Engineer: The target is the phenol hydroxylase P2 protein from Bacillales, and the site spans a helix and nearby strands and loops.

Target sequence: MAVVGERSRYVGVDLTNGHVTDAVIESVEQDNPSAKITRFPGYAKVEAIEKLVINRETVEEALGEEWDTEDLQLIVTSYYGFIREWDDDQIIIQWDNV

Starting antibody Fv: VH: QVQLQESGPGLVKPSQTLSLTCSFSGFPLISAVQVVGWIRQPSGKGLEWLAHINGVDDKDYNPSLKSRLTISKDTSKNQVSLKITSVTAADTAVYFCARASLLRRFFDSWGQGTLVTVSS VL: DIQMTQSTSSLSASVGDRVTITCRASQSIDGQLNWYQQKPGKAVKLLIYWEDRLESGVPSRFSGSGSGTDYTLTISSLQQEDFATYFCQQGYSNPWTFGQGTKLEIK

Computed backbone of the complex, before any changes:
Amino acid sequence: MAVVGERSRYVGVDLTNGHVTDAVIESVEQDNPSAKITRFPGYAKVEAIEKLVINRETVEEALGEEWDTEDLQLIVTSYYGFIREWDDDQIIIQWDNV
Amino acid sequence: QVQLQESGPGLVKPSQTLSLTCSFSGFPLISAVQVVGWIRQPSGKGLEWLAHINGVDDKDYNPSLKSRLTISKDTSKNQVSLKITSVTAADTAVYFCARASLLRRFFDSWGQGTLVTVSS
Amino acid sequence: DIQMTQSTSSLSASVGDRVTITCRASQSIDGQLNWYQQKPGKAVKLLIYWEDRLESGVPSRFSGSGSGTDYTLTISSLQQEDFATYFCQQGYSNPWTFGQGTKLEIK
């Protein structure tokens, strides 16, 4: 039975400020209709409702250079949700709601 | 070529401090979400997580053993060390170090383990 | 803490057999279940992550399945080199915990 009427569950990552983070934010805003970005002095909170997709191709477009999806780990300081896909092309974070 | 290798004393007398070192290569331990940790296995028994440390010096300990455990790292040497104080025969085990990502939530690379025997 | 139970501690089988090893969590872990292979004197090897994802380099005869609290590791045609102890581990909540292990012995 699905739970209805509750607040939507965000998934996301907190990323250290920097140019890679800015590129990830641009990618997430392009590819995630529910994207919510909150900036703090030391980091950015990057969230989406239920499912967050980070696509290598759109990060590279924003960054202007090649980017390895494994390198997301270098800038993550916190996270919520579960990683369900992590390959060369994309990272998907979501709660297990189908 | 991620590799981890444990080194330890082999034999320790009761009440002494057990010191272990994990030397690793093939990755830098610099992020908040990558950890190197210690897991032990008493003879014929299961695996028991002891502690882990991330690249920004955050540490986490098994609560049942926390008062006896100290984990530390030397980033310049790619080493993670564990100390266990006041050892008893119950600390006899094979000790493994292993790498994990807190994002992926599994141990993806392990050392071969080092046997430590606590003998009176 | 989430307790992981492997109810069978030892299992004997012949080369070519289909073998199933089970693991039960004390609460739902939503597919955050991993399987490891341990051979004497060797590093522990990750086989399956996130319930059913095969780690690179692991033979396709290994597969994982399950949901909620109940998970299985299957070896479709047992080989001589599969003699080992197999552990499940949950990554759903801290602390991550392991099953007690199932030792697979070749007849």

How do they meet?

Analyst: Every structure and binding effect here is computed, not measured. Antibody residues carry H: or L:, numbered sequentially along each chain; target residues have no prefix. CDR-H1 lies against Gln73 and Leu74, CDR-H3 reaches Glu70, Tyr79 and Trp86, and the light chain covers Phe82 through Glu85.

Engineer: Is H:S101T + H:R104V an improvement over the start?

Analyst: No, it's predicted to be a large step backward, with no reliable pose. In CDR-H3, H:Ser101 hydrogen-bonds to Gln73, while H:Arg104 forms a salt bridge with Glu70 and rests on Trp86. Valine cannot pair with that charge, though either mutation could be responsible.

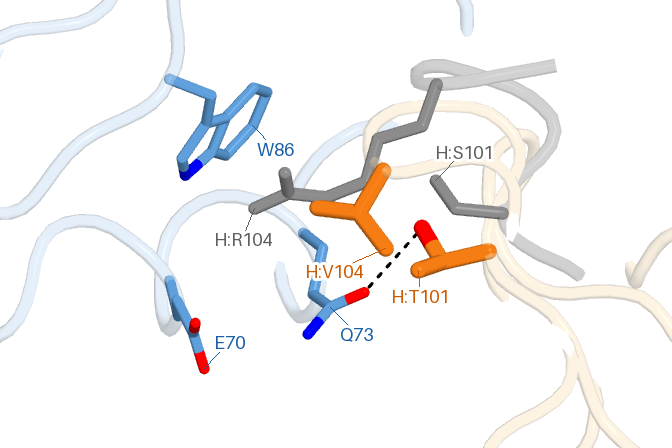
H:S101T and H:R104V near Glu70, Gln73 and Trp86, with old side chains gray, new ones orange and target residues blue. Here and below, any dashes link polar atoms that lie close in one sampled model; the text goes by what most predictions agree on, which may be fewer bonds.

Engineer: Say whether H:V33I + H:L103F + H:R104N raises binding.

Analyst: It doesn't; predicted binding falls sharply, and the placement is uncertain. H:Val33 and H:Leu103 both pack against Val76 and Tyr79, where larger side chains may crowd. Asparagine also removes the charge facing Glu70.

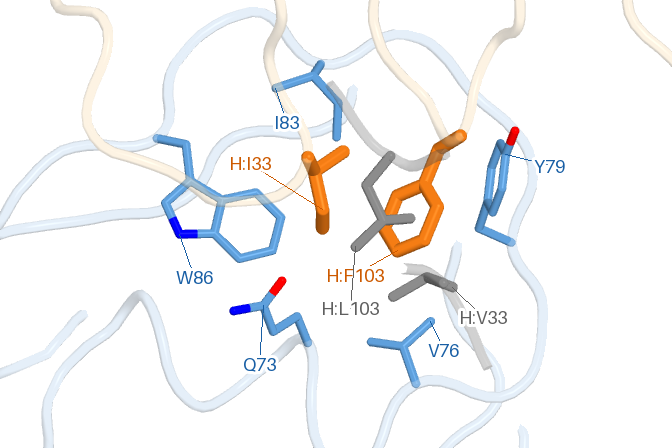
H:V33I and H:L103F among Gln73, Val76, Tyr79, Ile83 and Trp86.

Engineer: How does H:L102A + L:D30G + L:Y92L affect the bound state?

Analyst: It is strongly destabilised in the model, leaving no trustworthy pose. Originally, H:Leu102 touches Tyr79, L:Asp30 pairs with Arg84, and L:Tyr92 leans on Phe82. Shrinking them together probably sacrifices both packing and charge attraction.

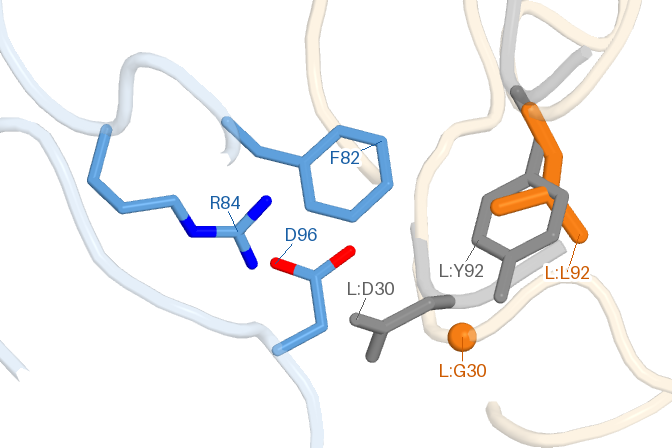
L:D30G and L:Y92L with Phe82, Arg84 and Asp96.

Engineer: Does H:Q34F + H:R104A + L:Y92W hold the target more firmly?

Analyst: No, far less firmly by prediction, without a dependable pose. Alanine cannot bridge to Glu70, and bulkier rings replace side chains touching Gln73 and Phe82. Their effects can't be separated.

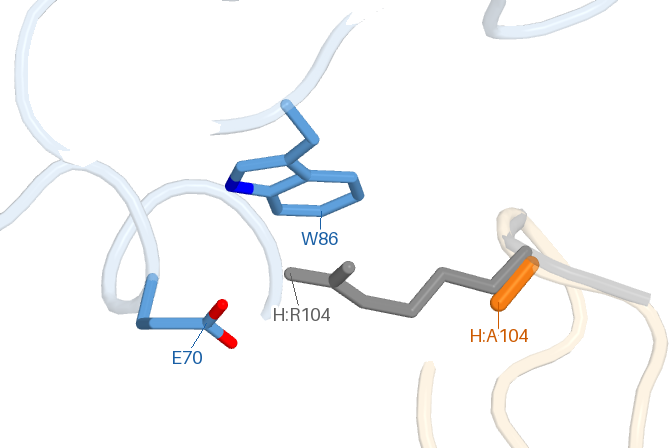
H:R104A, overlaid on the earlier design's pose, near Glu70 and Trp86.

Engineer: Is H:D60E + H:R104K + L:N94D an improvement?

Analyst: Yes, a predicted improvement, and this candidate becomes the working design. Lysine keeps the Glu70 salt bridge and Trp86 packing. The other positions make no steady target contact before or after, and H:Leu103 loses touch with Ile83, so the contacts don't explain the gain.

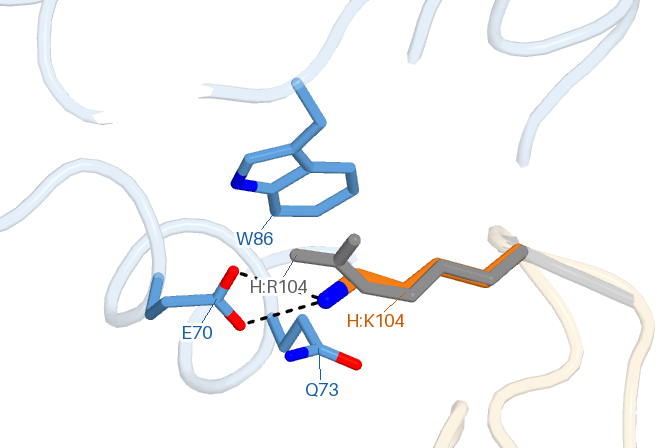
H:R104K beside Glu70, Gln73 and Trp86.

Engineer: Say whether H:V33W + L:R53K + L:Y92T raises binding.

Analyst: It doesn't; computed binding drops steeply, and no clear pose emerges. Tryptophan may be too large for H:Val33's place against Gln73 and Val76. Lysine may disturb L:Arg53's bonds to Glu85 and the Arg84 backbone, and threonine removes a ring from beside Phe82.

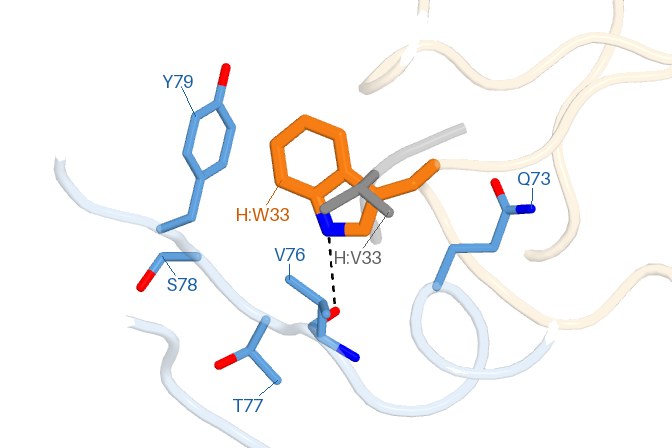
H:V33W near Gln73, Val76 and Tyr79.

Engineer: How would you characterise the impact of H:E60D + H:K104F + L:Q32L?

Analyst: The modelled bound state is destabilised. H:Phe104 packs against Gln73, Ile83 and Trp86 but gives up the Glu70 salt bridge, plausibly a poor trade. L:Leu32 retains glutamine's contact with Phe82, and H:Asp60 stays off the target.

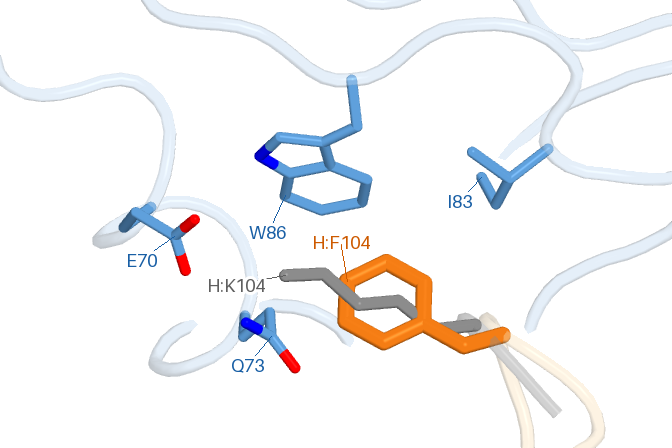
H:K104F with Glu70, Gln73, Ile83 and Trp86.

Engineer: Does H:V35A + H:V56Y + H:S101N leave the target bound more firmly?

Analyst: Yes, more firmly in the prediction, so all three join the working design. In CDR-H2, H:Tyr56 reaches Thr77, which valine did not. H:Asn101 keeps the Gln73 hydrogen bond, and H:Ala35, like the valine before it, makes no lasting contact. Elsewhere, H:Ala32 meets Thr77 and H:Leu103 trades Val76 for Ile83. Wider packing may explain the joint gain.

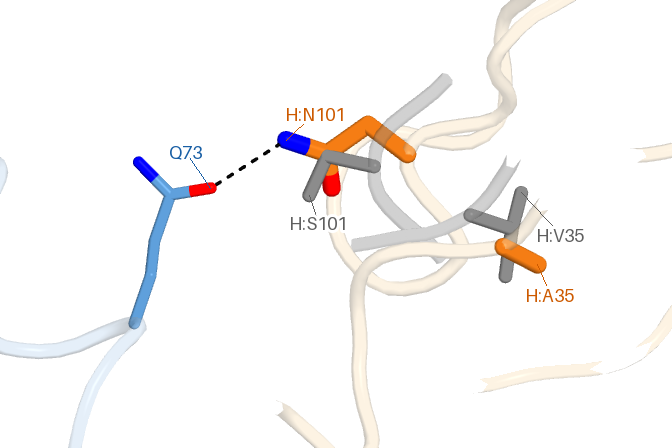
H:S101N and H:V35A shown with Gln73.

Engineer: Is H:Y56V + H:K104R an improvement over that design?

Analyst: No, it's a large predicted setback. Valine loses the Thr77 contact, while arginine keeps lysine's partners, Glu70 and Trp86.

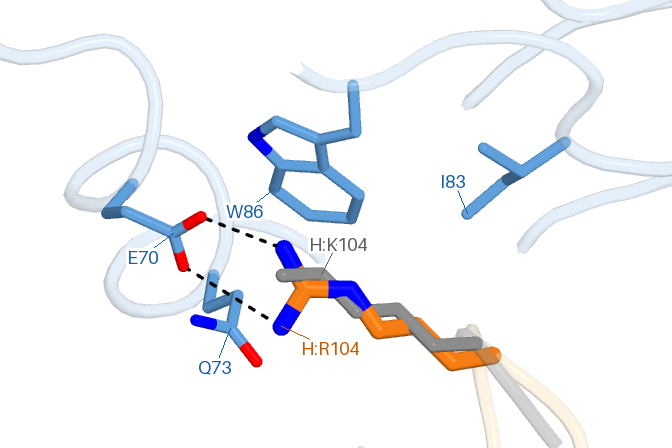
H:K104R near Glu70, Gln73, Ile83 and Trp86.

Engineer: Say whether H:K104R alone raises binding.

Analyst: It doesn't; it lowers predicted binding. The salt bridge and packing persist, so the contacts don't show why lysine is preferred. The drop is smaller than with H:Y56V included, suggesting that H:Tyr56 contributes.

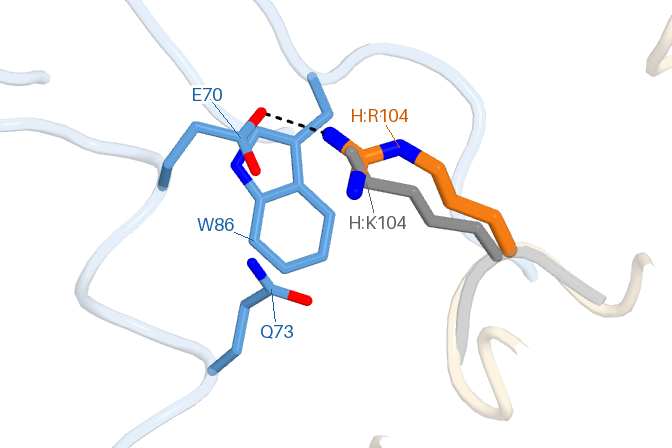
H:K104R beside Glu70, Gln73 and Trp86.

Engineer: What does L:D30Y + L:G31Y + L:P95S do to the bound state?

Analyst: It is predicted to be greatly destabilised, with no settled pose. In CDR-L1, L:Asp30 pairs with Arg84 and also contacts Asn97; tyrosine lacks its charge. The glycine and proline have no steady target contact, but replacing them may reshape their loops.

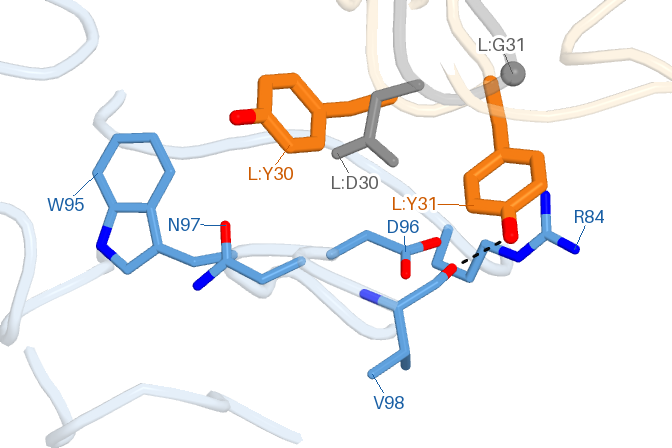
L:D30Y and L:G31Y near Arg84, Trp95, Asp96 and Asn97.

Engineer: Is the target held more firmly with H:S31M?

Analyst: Yes, more firmly as modelled, and the working design takes it. In CDR-H1, H:Ser31 only grazes Gln73 by now, whereas methionine lies against Gln73 and Leu74. Its long, flexible, nonpolar side chain probably covers this helix surface better.

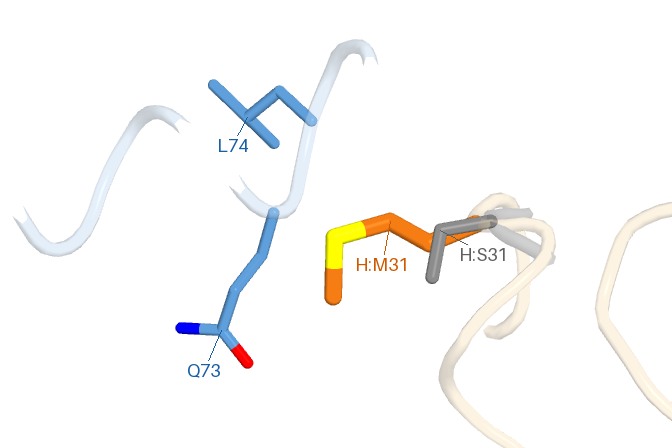
H:S31M beside Gln73 and Leu74.

Engineer: Is H:L102I + H:L103Y + L:R53K an improvement?

Analyst: No, it's a big computed step backward, and the pose is unresolved. H:Leu102 hydrogen-bonds to Tyr79 through its backbone, which isoleucine's branching might distort. Tyrosine may not fit H:Leu103's hydrophobic patch of Tyr79, Ile83 and Trp86, and lysine may not reproduce L:Arg53's bonds.

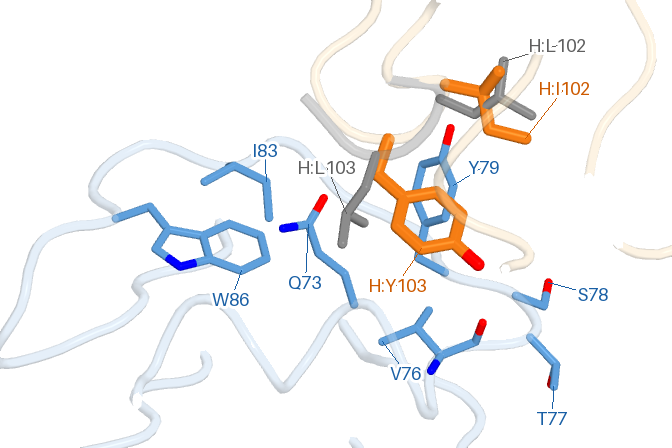
H:L102I and H:L103Y, overlaid on the earlier design's pose, near Tyr79, Ile83 and Trp86.

Engineer: Say whether L:D30Y alone raises binding.

Analyst: It doesn't; expected binding falls greatly. The backbone hydrogen bond to Arg84 survives, but the salt bridge and Asn97 contacts go, as does L:Arg53's bond to the Arg84 backbone. Tyrosine packs against Asp96 and removes a like-charge pairing there, apparently too little compensation.

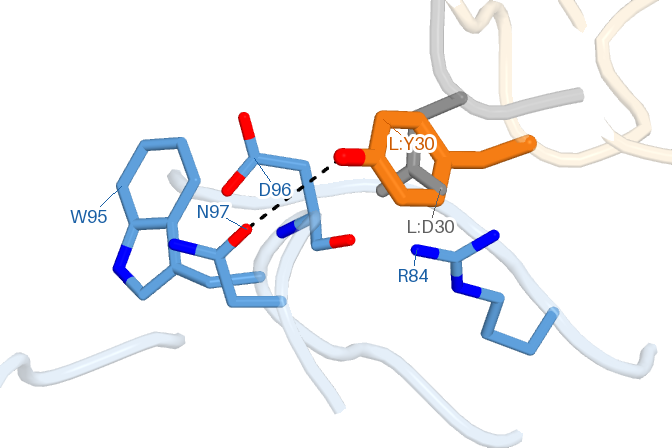
L:D30Y with Arg84, Trp95, Asp96 and Asn97.

Engineer: How would you characterise H:M31S + L:G31F?

Analyst: The predicted complex is heavily destabilised. Serine surrenders methionine's packing on Gln73 and Leu74. L:Phe31 merely brushes Arg84, as glycine did Asn97, while L:Asp30 shifts its packing from Asn97 to Asp96 and loses its backbone bond to Arg84. The ring may be displacing the loop.

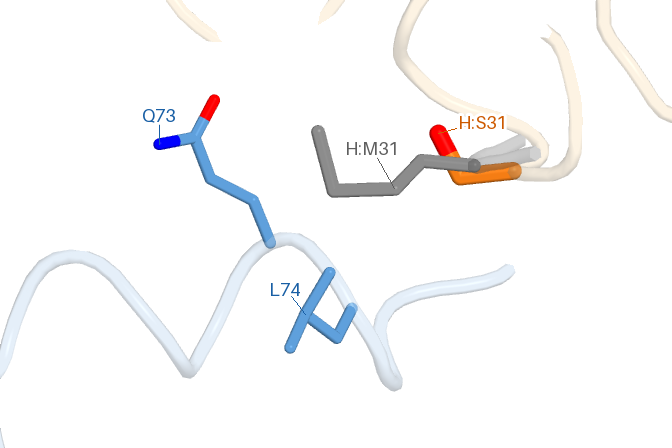
H:M31S beside Gln73 and Leu74.

Engineer: Does H:A100I + H:D108E leave the target bound more firmly?

Analyst: Yes, more firmly by prediction, and both are kept. Neither CDR-H3 position steadily touches the target before or after. H:Arg105 gains a hydrogen bond to Tyr79 as H:Val33 loses its packing there, so the effect may be indirect, through loop shape.

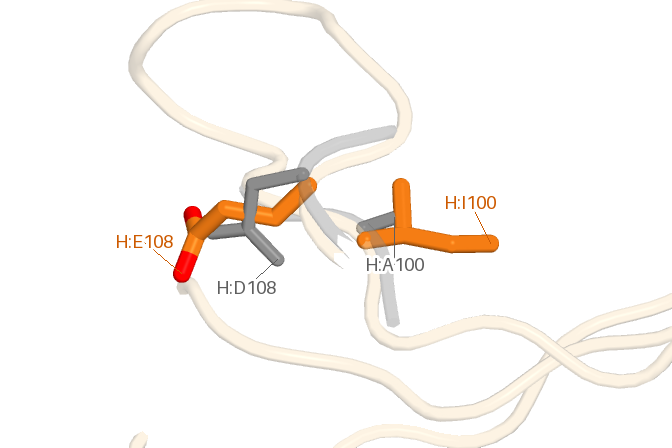
H:A100I and H:D108E, with no target residue close enough to draw.

Engineer: Which design is best overall?

Analyst: That candidate, which carries H:S31M + H:V35A + H:V56Y + H:D60E + H:A100I + H:S101N + H:R104K + H:D108E + L:N94D. Its predicted binding is far better than the start's, and its interface is confidently modelled.

Final sequence: VH: QVQLQESGPGLVKPSQTLSLTCSFSGFPLIMAVQAVGWIRQPSGKGLEWLAHINGYDDKEYNPSLKSRLTISKDTSKNQVSLKITSVTAADTAVYFCARINLLKRFFESWGQGTLVTVSS VL: DIQMTQSTSSLSASVGDRVTITCRASQSIDGQLNWYQQKPGKAVKLLIYWEDRLESGVPSRFSGSGSGTDYTLTISSLQQEDFATYFCQQGYSDPWTFGQGTKLEIK

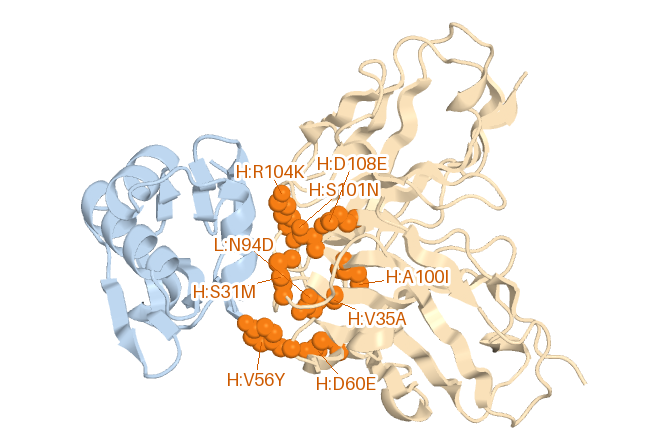
The whole final complex, target pale blue and binder pale orange, with side chains changed from the start as orange spheres.

Engineer: What does this target want from a binder?

Analyst: The predictions favor complementary charges around a hydrophobic centre. Single mutations support lysine over arginine at H:104, facing Glu70 and Trp86; aspartate over tyrosine at L:30, facing Arg84; and methionine over serine at H:31, against Gln73 and Leu74. Comparing candidates also supports H:Tyr56 on Thr77.

With less direct evidence, they favor modest aliphatic side chains at H:33, H:102 and H:103, a hydrogen-bonding partner for Gln73 at H:101, L:Arg53 by Glu85, and L:Tyr92 on Phe82. They disfavor removing the charges at H:104 or L:30, and placing large rings at H:33, H:103 or L:31, although those rings and the uncharged H:104 variants appear only alongside other mutations.